# Reshaping a minibinder against the YjeF domain of Nnr

The target is the YjeF N-terminal domain of Nnr, a bifunctional NAD(P)H-hydrate repair enzyme from Gloeobacter violaceus.

Target sequence: VQQLEAALFAAGMPVEALMEKAGLRLAAAIAADYPAGGYPRVGVLVGPGHNGGDALVVARELWLVGRSVQVFCPRPPIKPLARAHLDYFQSLGGRVHTGAVPEEPGVDLWVDGLFGFGLERPVAEPYAGLMAQVNASGVPVAAVDLPSGLSSETGEALGGLAVRAARTYCLGLWKRGLWQDAALDWLGVPVRLEIGFSEAQVR

Starting binder: NRAIYETALRGLEEQLSIVQAILKRAEDDLANGIGDADLNKLIIRLSRDVIAWAERRMPEVRAKLA

The 66-residue binder lays two helices across the target. Helix 1 meets target Trp174, Trp179, Leu184 and Arg192, while helix 2 covers the target's largely nonpolar N-terminal stretch and reaches Arg176 and Asp181. Every structure and binding outcome here is predicted by computation rather than measured. Each variant is compared with the baseline, the best design so far.

## G11S + Q15D + A66Q

Binder Gly11 grazes target Trp174 and Trp179, Gln15 hydrogen-bonds to Trp174's backbone, and terminal Ala66 has no steady contact. What do serine, aspartate and glutamine do here?

Result: The modelled interaction gets much weaker. Ser11 hydrogen-bonds to Trp174 and Asp15 pairs with target Arg192, but binder Glu14 loses its bond to Trp174. The swaps may disrupt a closely fitted polar network.

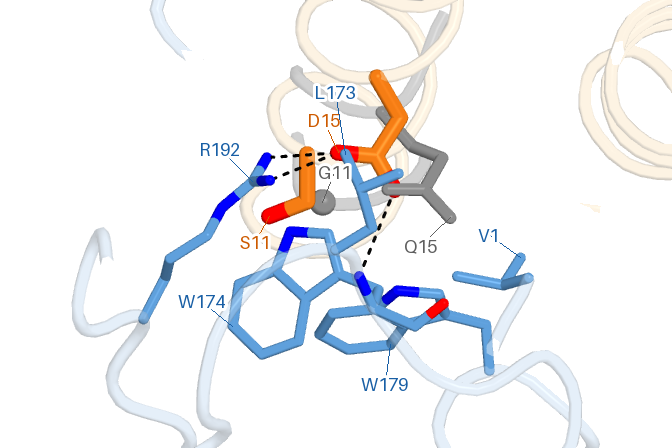
G11S and Q15D near target Trp174, Trp179 and Arg192, with old side chains gray, new ones orange and target residues blue. Only one of the repeated predictions is pictured each time, with dashes for its possible hydrogen bonds; the discussion ignores those that don't recur across predictions.

## I4R

Early in helix 1, binder Ile4 rests against target Leu184. How does a charged side chain fare there?

Result: The predicted interaction strengthens, making this the baseline. Arg4 still touches Leu184, hydrogen-bonds to its backbone and forms a salt bridge with target Asp185. Its long stem and positive tip probably suit this mixed patch.

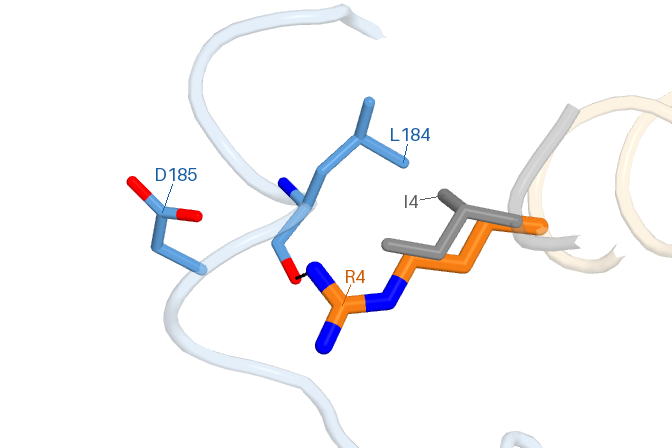
I4R beside target Leu184 and Asp185.

## S17W + W53V

Binder Ser17 has no steady partner, while Trp53 lies against target Arg176 and Gln180. What if the tryptophan changes helices?

Result: Modelled binding is far weaker. Trp17 reaches target Gln201, but Val53 keeps only Arg176, and the Asp185 salt bridge disappears. Losing the broad ring at 53 may matter, though neither swap is tested alone.

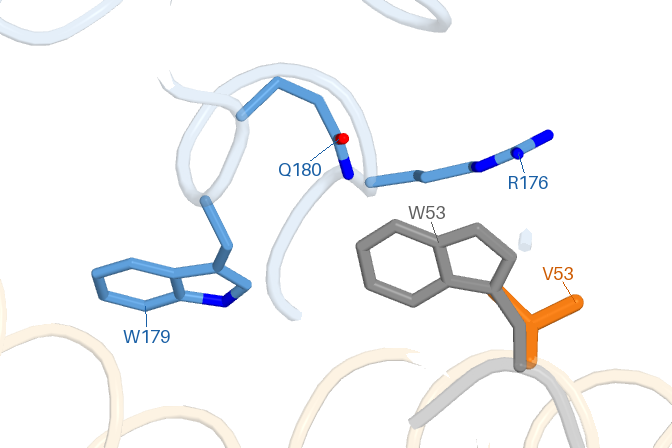
W53V near target Arg176, Trp179 and Gln180.

## R25Y

In the baseline, binder Arg25, late in helix 1, makes no lasting contact. What does tyrosine change?

Result: The modelled interaction weakens slightly. Tyr25 meets target Gln201, but contacts elsewhere with target Trp179 and Ala7 slip, perhaps outweighing that gain.

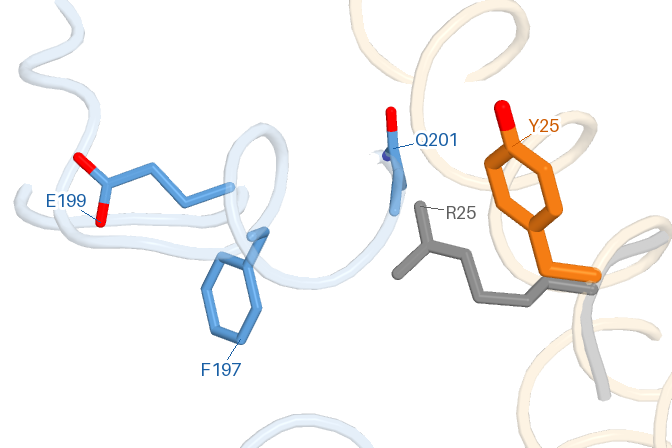
R25Y near target Phe197, Glu199 and Gln201.

## S47V

Binder Ser47, in helix 2, just brushes target Leu4. Does a nonpolar replacement matter?

Result: Predicted strength is about the same, so serine stays. Val47 settles against Leu4 while binder Arg4 loses hold of target Leu184, possibly an even trade.

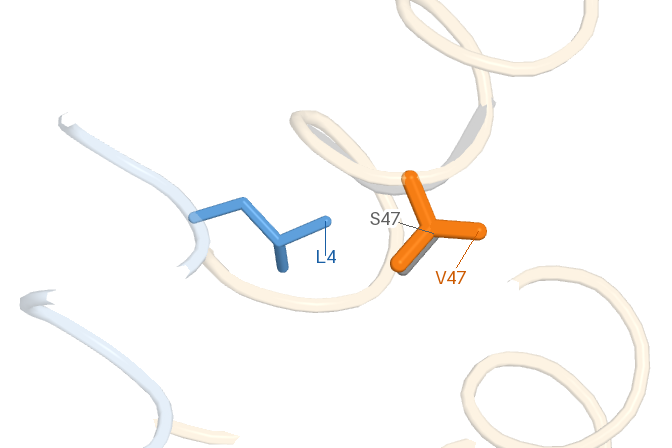
S47V beside target Leu4.

## L46I + K64H

Binder Leu46 sits against target Gln3 and Leu4, and Lys64 skims target Asp181. What follows from swapping both?

Result: The modelled interaction hardly changes, and the baseline stands. Both new residues keep their predecessors' contacts, suggesting that position 46 accepts either aliphatic shape.

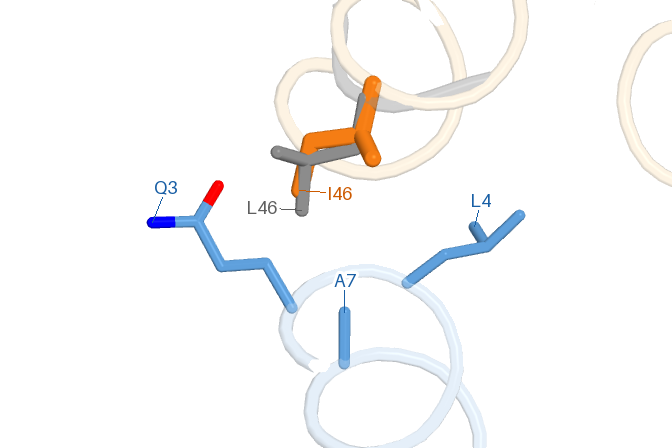
L46I near target Gln3, Leu4 and Ala7.

## R4K + E13Q + A21G

Binder Arg4 holds target Leu184 and Asp185, Glu13 has no steady partner, and Ala21 touches target Val202. How do these helix 1 swaps add up?

Result: A slightly stronger modelled interaction carries all three into the baseline. Lys4 keeps the packing and salt bridge without the backbone bond, Gln13 stays unengaged, and Gly21 scarcely reaches Val202. These contacts do not explain the gain.

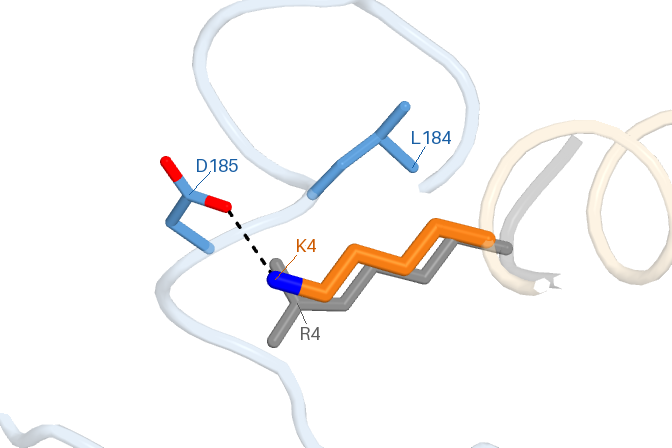
R4K beside target Leu184 and Asp185.

## R45A + R56K

Neither Arg45 nor Arg56 in binder helix 2 steadily touches the target. Does replacing them register?

Result: Predicted binding stays roughly level, and both arginines remain. The replacements make no steady contact either, which probably explains the indifference.

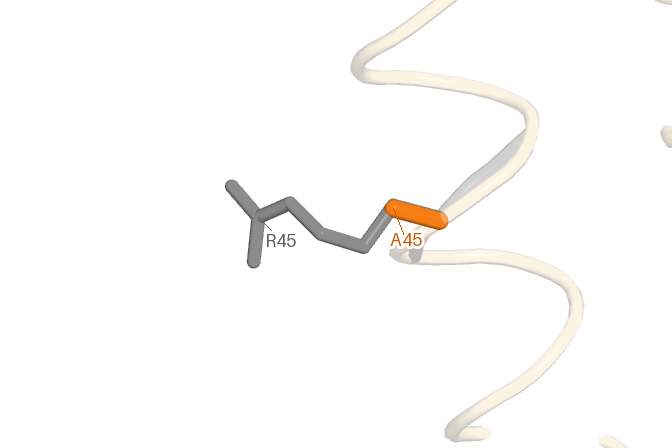
R45A, with no target residue close enough to draw.

## E14I + L39W

Binder Glu14 hydrogen-bonds to target Trp174 and pairs with Arg192, while binder Leu39 covers target Ala7, Ala10 and Ala11. What do isoleucine and tryptophan bring?

Result: The computed interaction weakens sharply. Ile14 touches Arg192 but cannot make either polar link. Trp39 bonds to Ala7's backbone and contacts target Leu8 and Ala11. Losing glutamate is a plausible cause, though bulk at 39 may contribute.

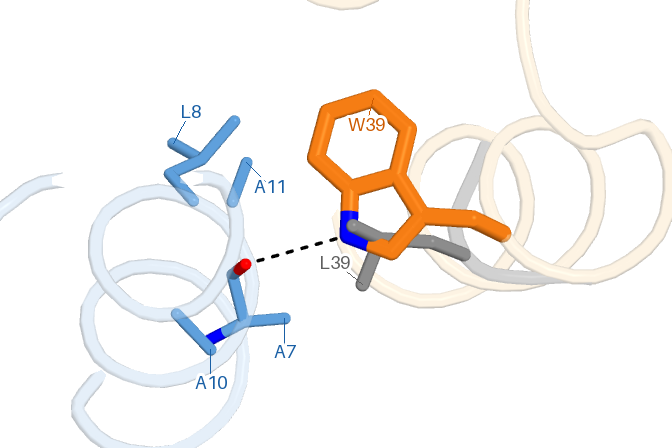
L39W near target Ala7, Leu8, Ala10 and Ala11.

## G21R + V50E

Binder Gly21 hardly reaches target Val202, and Val50 leans on target Val1. What happens with a charge at each position?

Result: The modelled interaction gets stronger, and both swaps join the baseline. Arg21 forms a salt bridge with target Glu199. Glu50 still touches Val1, bonds to its backbone and pairs with target Arg176. Matching the target's charges probably helps.

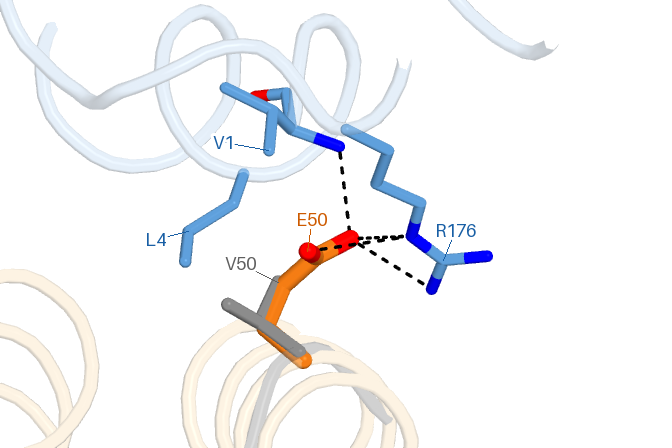
V50E near target Val1, Leu4 and Arg176.

## Q15E + V19W

Binder Gln15 contacts target Leu173 and Trp174, bonding to the latter's backbone, and Val19 grazes target Leu4 and Leu173. How do an acid and a large ring compare?

Result: Predicted binding weakens. Trp19 lies against both leucines, while Glu15 trades the backbone bond for a bond to target Trp179. Glutamate lacks glutamine's amide donor, which may matter, but either swap could be responsible.

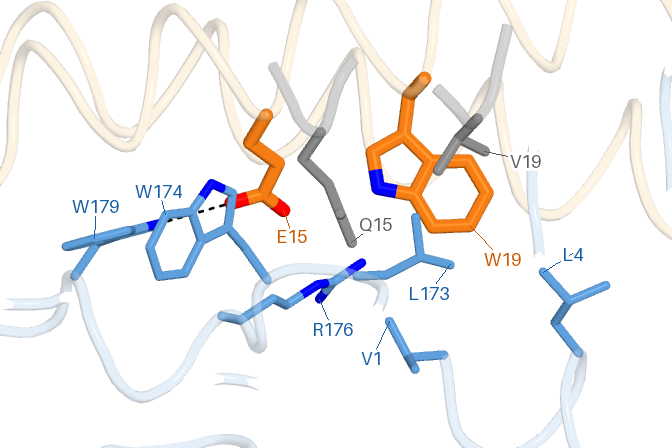
Q15E and V19W near target Leu4, Leu173, Trp174 and Trp179.

## E14A + L39Y + K64E

Binder Glu14 links target Trp174 and Arg192, Leu39 covers the target's alanine patch, and Lys64 now pairs with target Asp181. What does changing all three do?

Result: The modelled interaction is much weaker. Tyr39 bonds to target Ala7's backbone, but Ala14 loses both polar links and Glu64 leaves Asp181. The lost charge pairs probably contribute, although their shares cannot be separated.

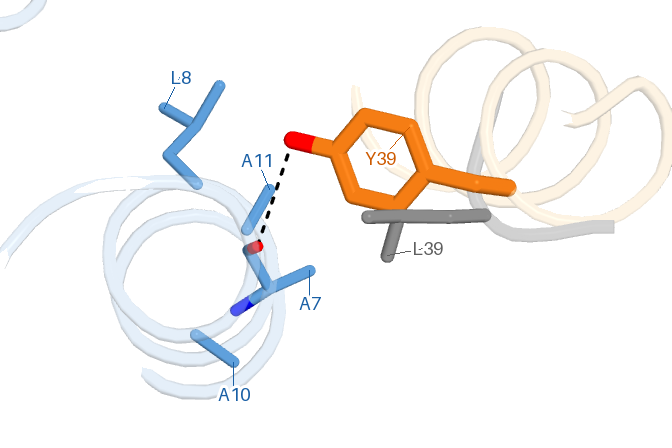
L39Y near target Ala7, Leu8, Ala10 and Ala11.

## Y5I + A8F

Binder Tyr5 hydrogen-bonds to target Asp181 and touches Leu184, while binder Ala8 sits against target Trp179. What if the aromatic ring moves one turn along?

Result: Computed binding becomes far weaker. Phe8 reaches target Trp179, Leu184 and Leu187, but Ile5 has no steady contact and binder Lys4 loses its salt bridge. Extra nonpolar contact apparently cannot replace those links.

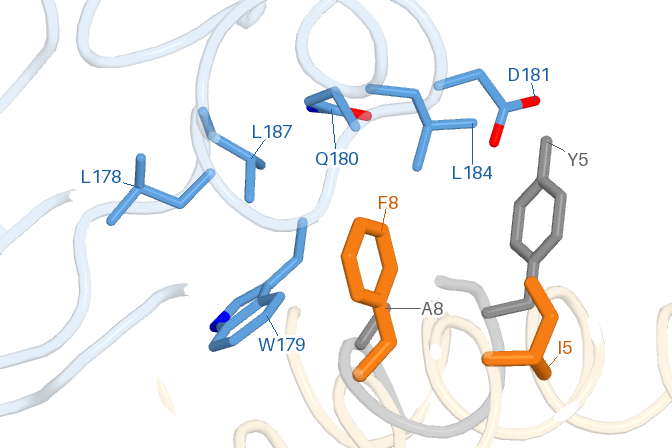
Y5I and A8F near target Trp179, Asp181, Leu184 and Leu187.

## A54V

Binder Ala54, in helix 2, has no regular target partner. Does a larger side chain make a difference?

Result: The modelled interaction is essentially unchanged, so alanine stays. Val54 finds no partner either, suggesting that this position lies outside the interface.

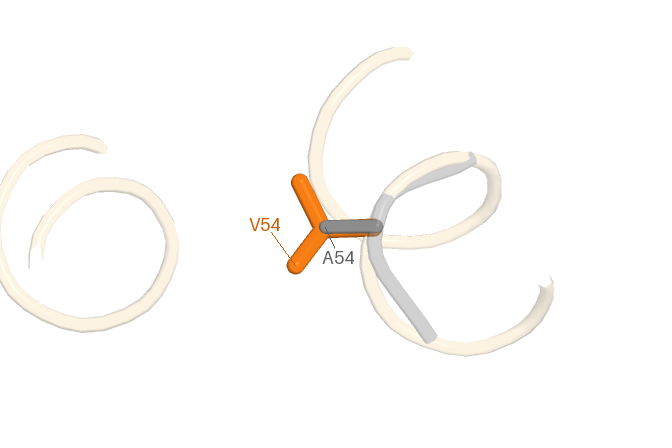
A54V, with no target residue near enough to show.

## E50I

Binder Glu50 engages target Val1 and Arg176. How does a nonpolar side chain compare?

Result: The predicted interaction gets weaker. Ile50 touches target Val1 and Leu4 but gives up the backbone bond and salt bridge. This lone swap supports the inference that glutamate's polar contacts are worth more here than added packing.

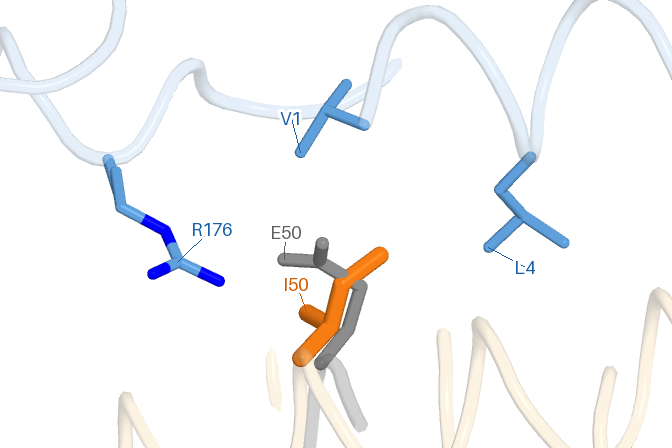
E50I near target Val1, Leu4 and Arg176.

## L46Y

Binder Leu46 rests on target Gln3 and Leu4. What does an aromatic ring do there?

Result: Modelled binding weakens. Tyr46 adds target Ala7, but contacts elsewhere with target Leu8, Leu173 and Glu199 are lost. Since isoleucine is tolerated, the ring's bulk may be shifting the binder.

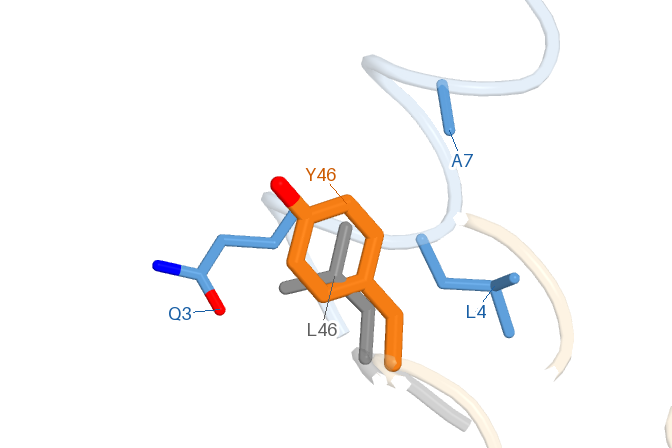
L46Y near target Gln3, Leu4 and Ala7.

## R21Y

Binder Arg21 pairs with target Glu199. What happens when tyrosine takes its place?

Result: Predicted strength holds about steady, and arginine stays. Tyr21 lies along target Ala200, Gln201 and Val202 and hydrogen-bonds to their backbone, probably making up for the salt bridge.

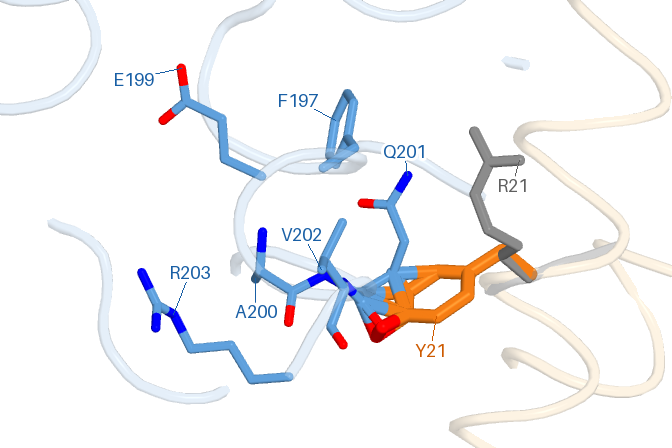
R21Y near target Glu199, Ala200, Gln201 and Val202.

## S47F + E50W

Binder Ser47 lightly touches target Leu4, and Glu50 holds target Val1 and Arg176. How do two aromatic residues fare?

Result: The modelled interaction gets much weaker. Phe47 contacts target Leu4 and Leu173, while Trp50 only brushes target Trp174 and Arg176. Losing glutamate's links probably hurts again, and crowding may add to the cost.

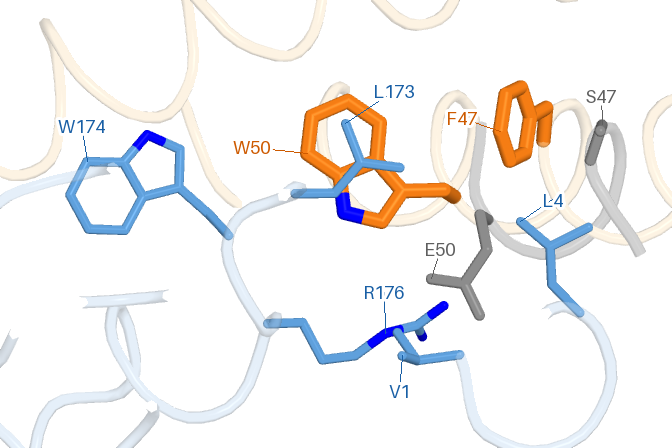
S47F and E50W near target Val1, Leu4, Leu173, Trp174 and Arg176.

## I4K + E13Q + A21R + V50E

The best design is the baseline set by G21R + V50E, which differs from the start by these four swaps. Its interface is confidently predicted, and its modelled interaction is far stronger than the starting binder's.

Final binder: NRAKYETALRGLQEQLSIVQRILKRAEDDLANGIGDADLNKLIIRLSRDEIAWAERRMPEVRAKLA

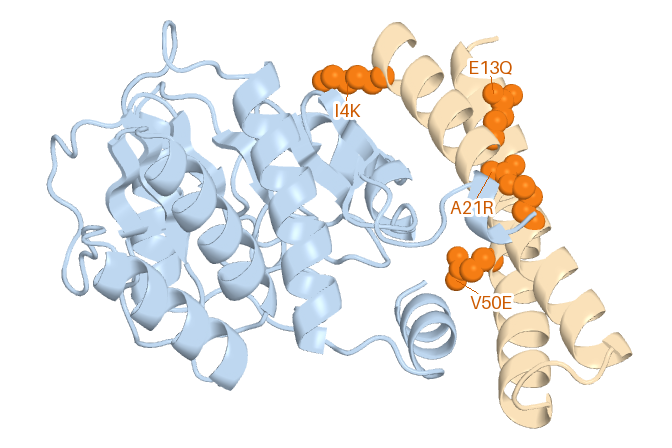
The final complex, with the target pale blue, the binder pale orange and side chains that differ from the start as orange spheres.

## What this target wants from a binder

The predictions favor matched charges: lysine or arginine at binder position 4 for target Leu184 and Asp185, and glutamate at 50 for target Val1 and Arg176. Position 21 accepts arginine or tyrosine.

They also favor keeping binder Tyr5 against target Asp181, Glu14 against target Trp174 and Arg192, Gln15 against target Trp174, and Trp53 against target Arg176, although this evidence comes from combined swaps. With the same caution, they favor small residues at binder positions 8 and 11 and leucine at 39. Position 46 takes leucine or isoleucine.

The changes to avoid are removing the glutamates at 14 and 50 and placing large rings against the target's N-terminal helix. In these models, extra packing repeatedly fails to make up for a lost polar link.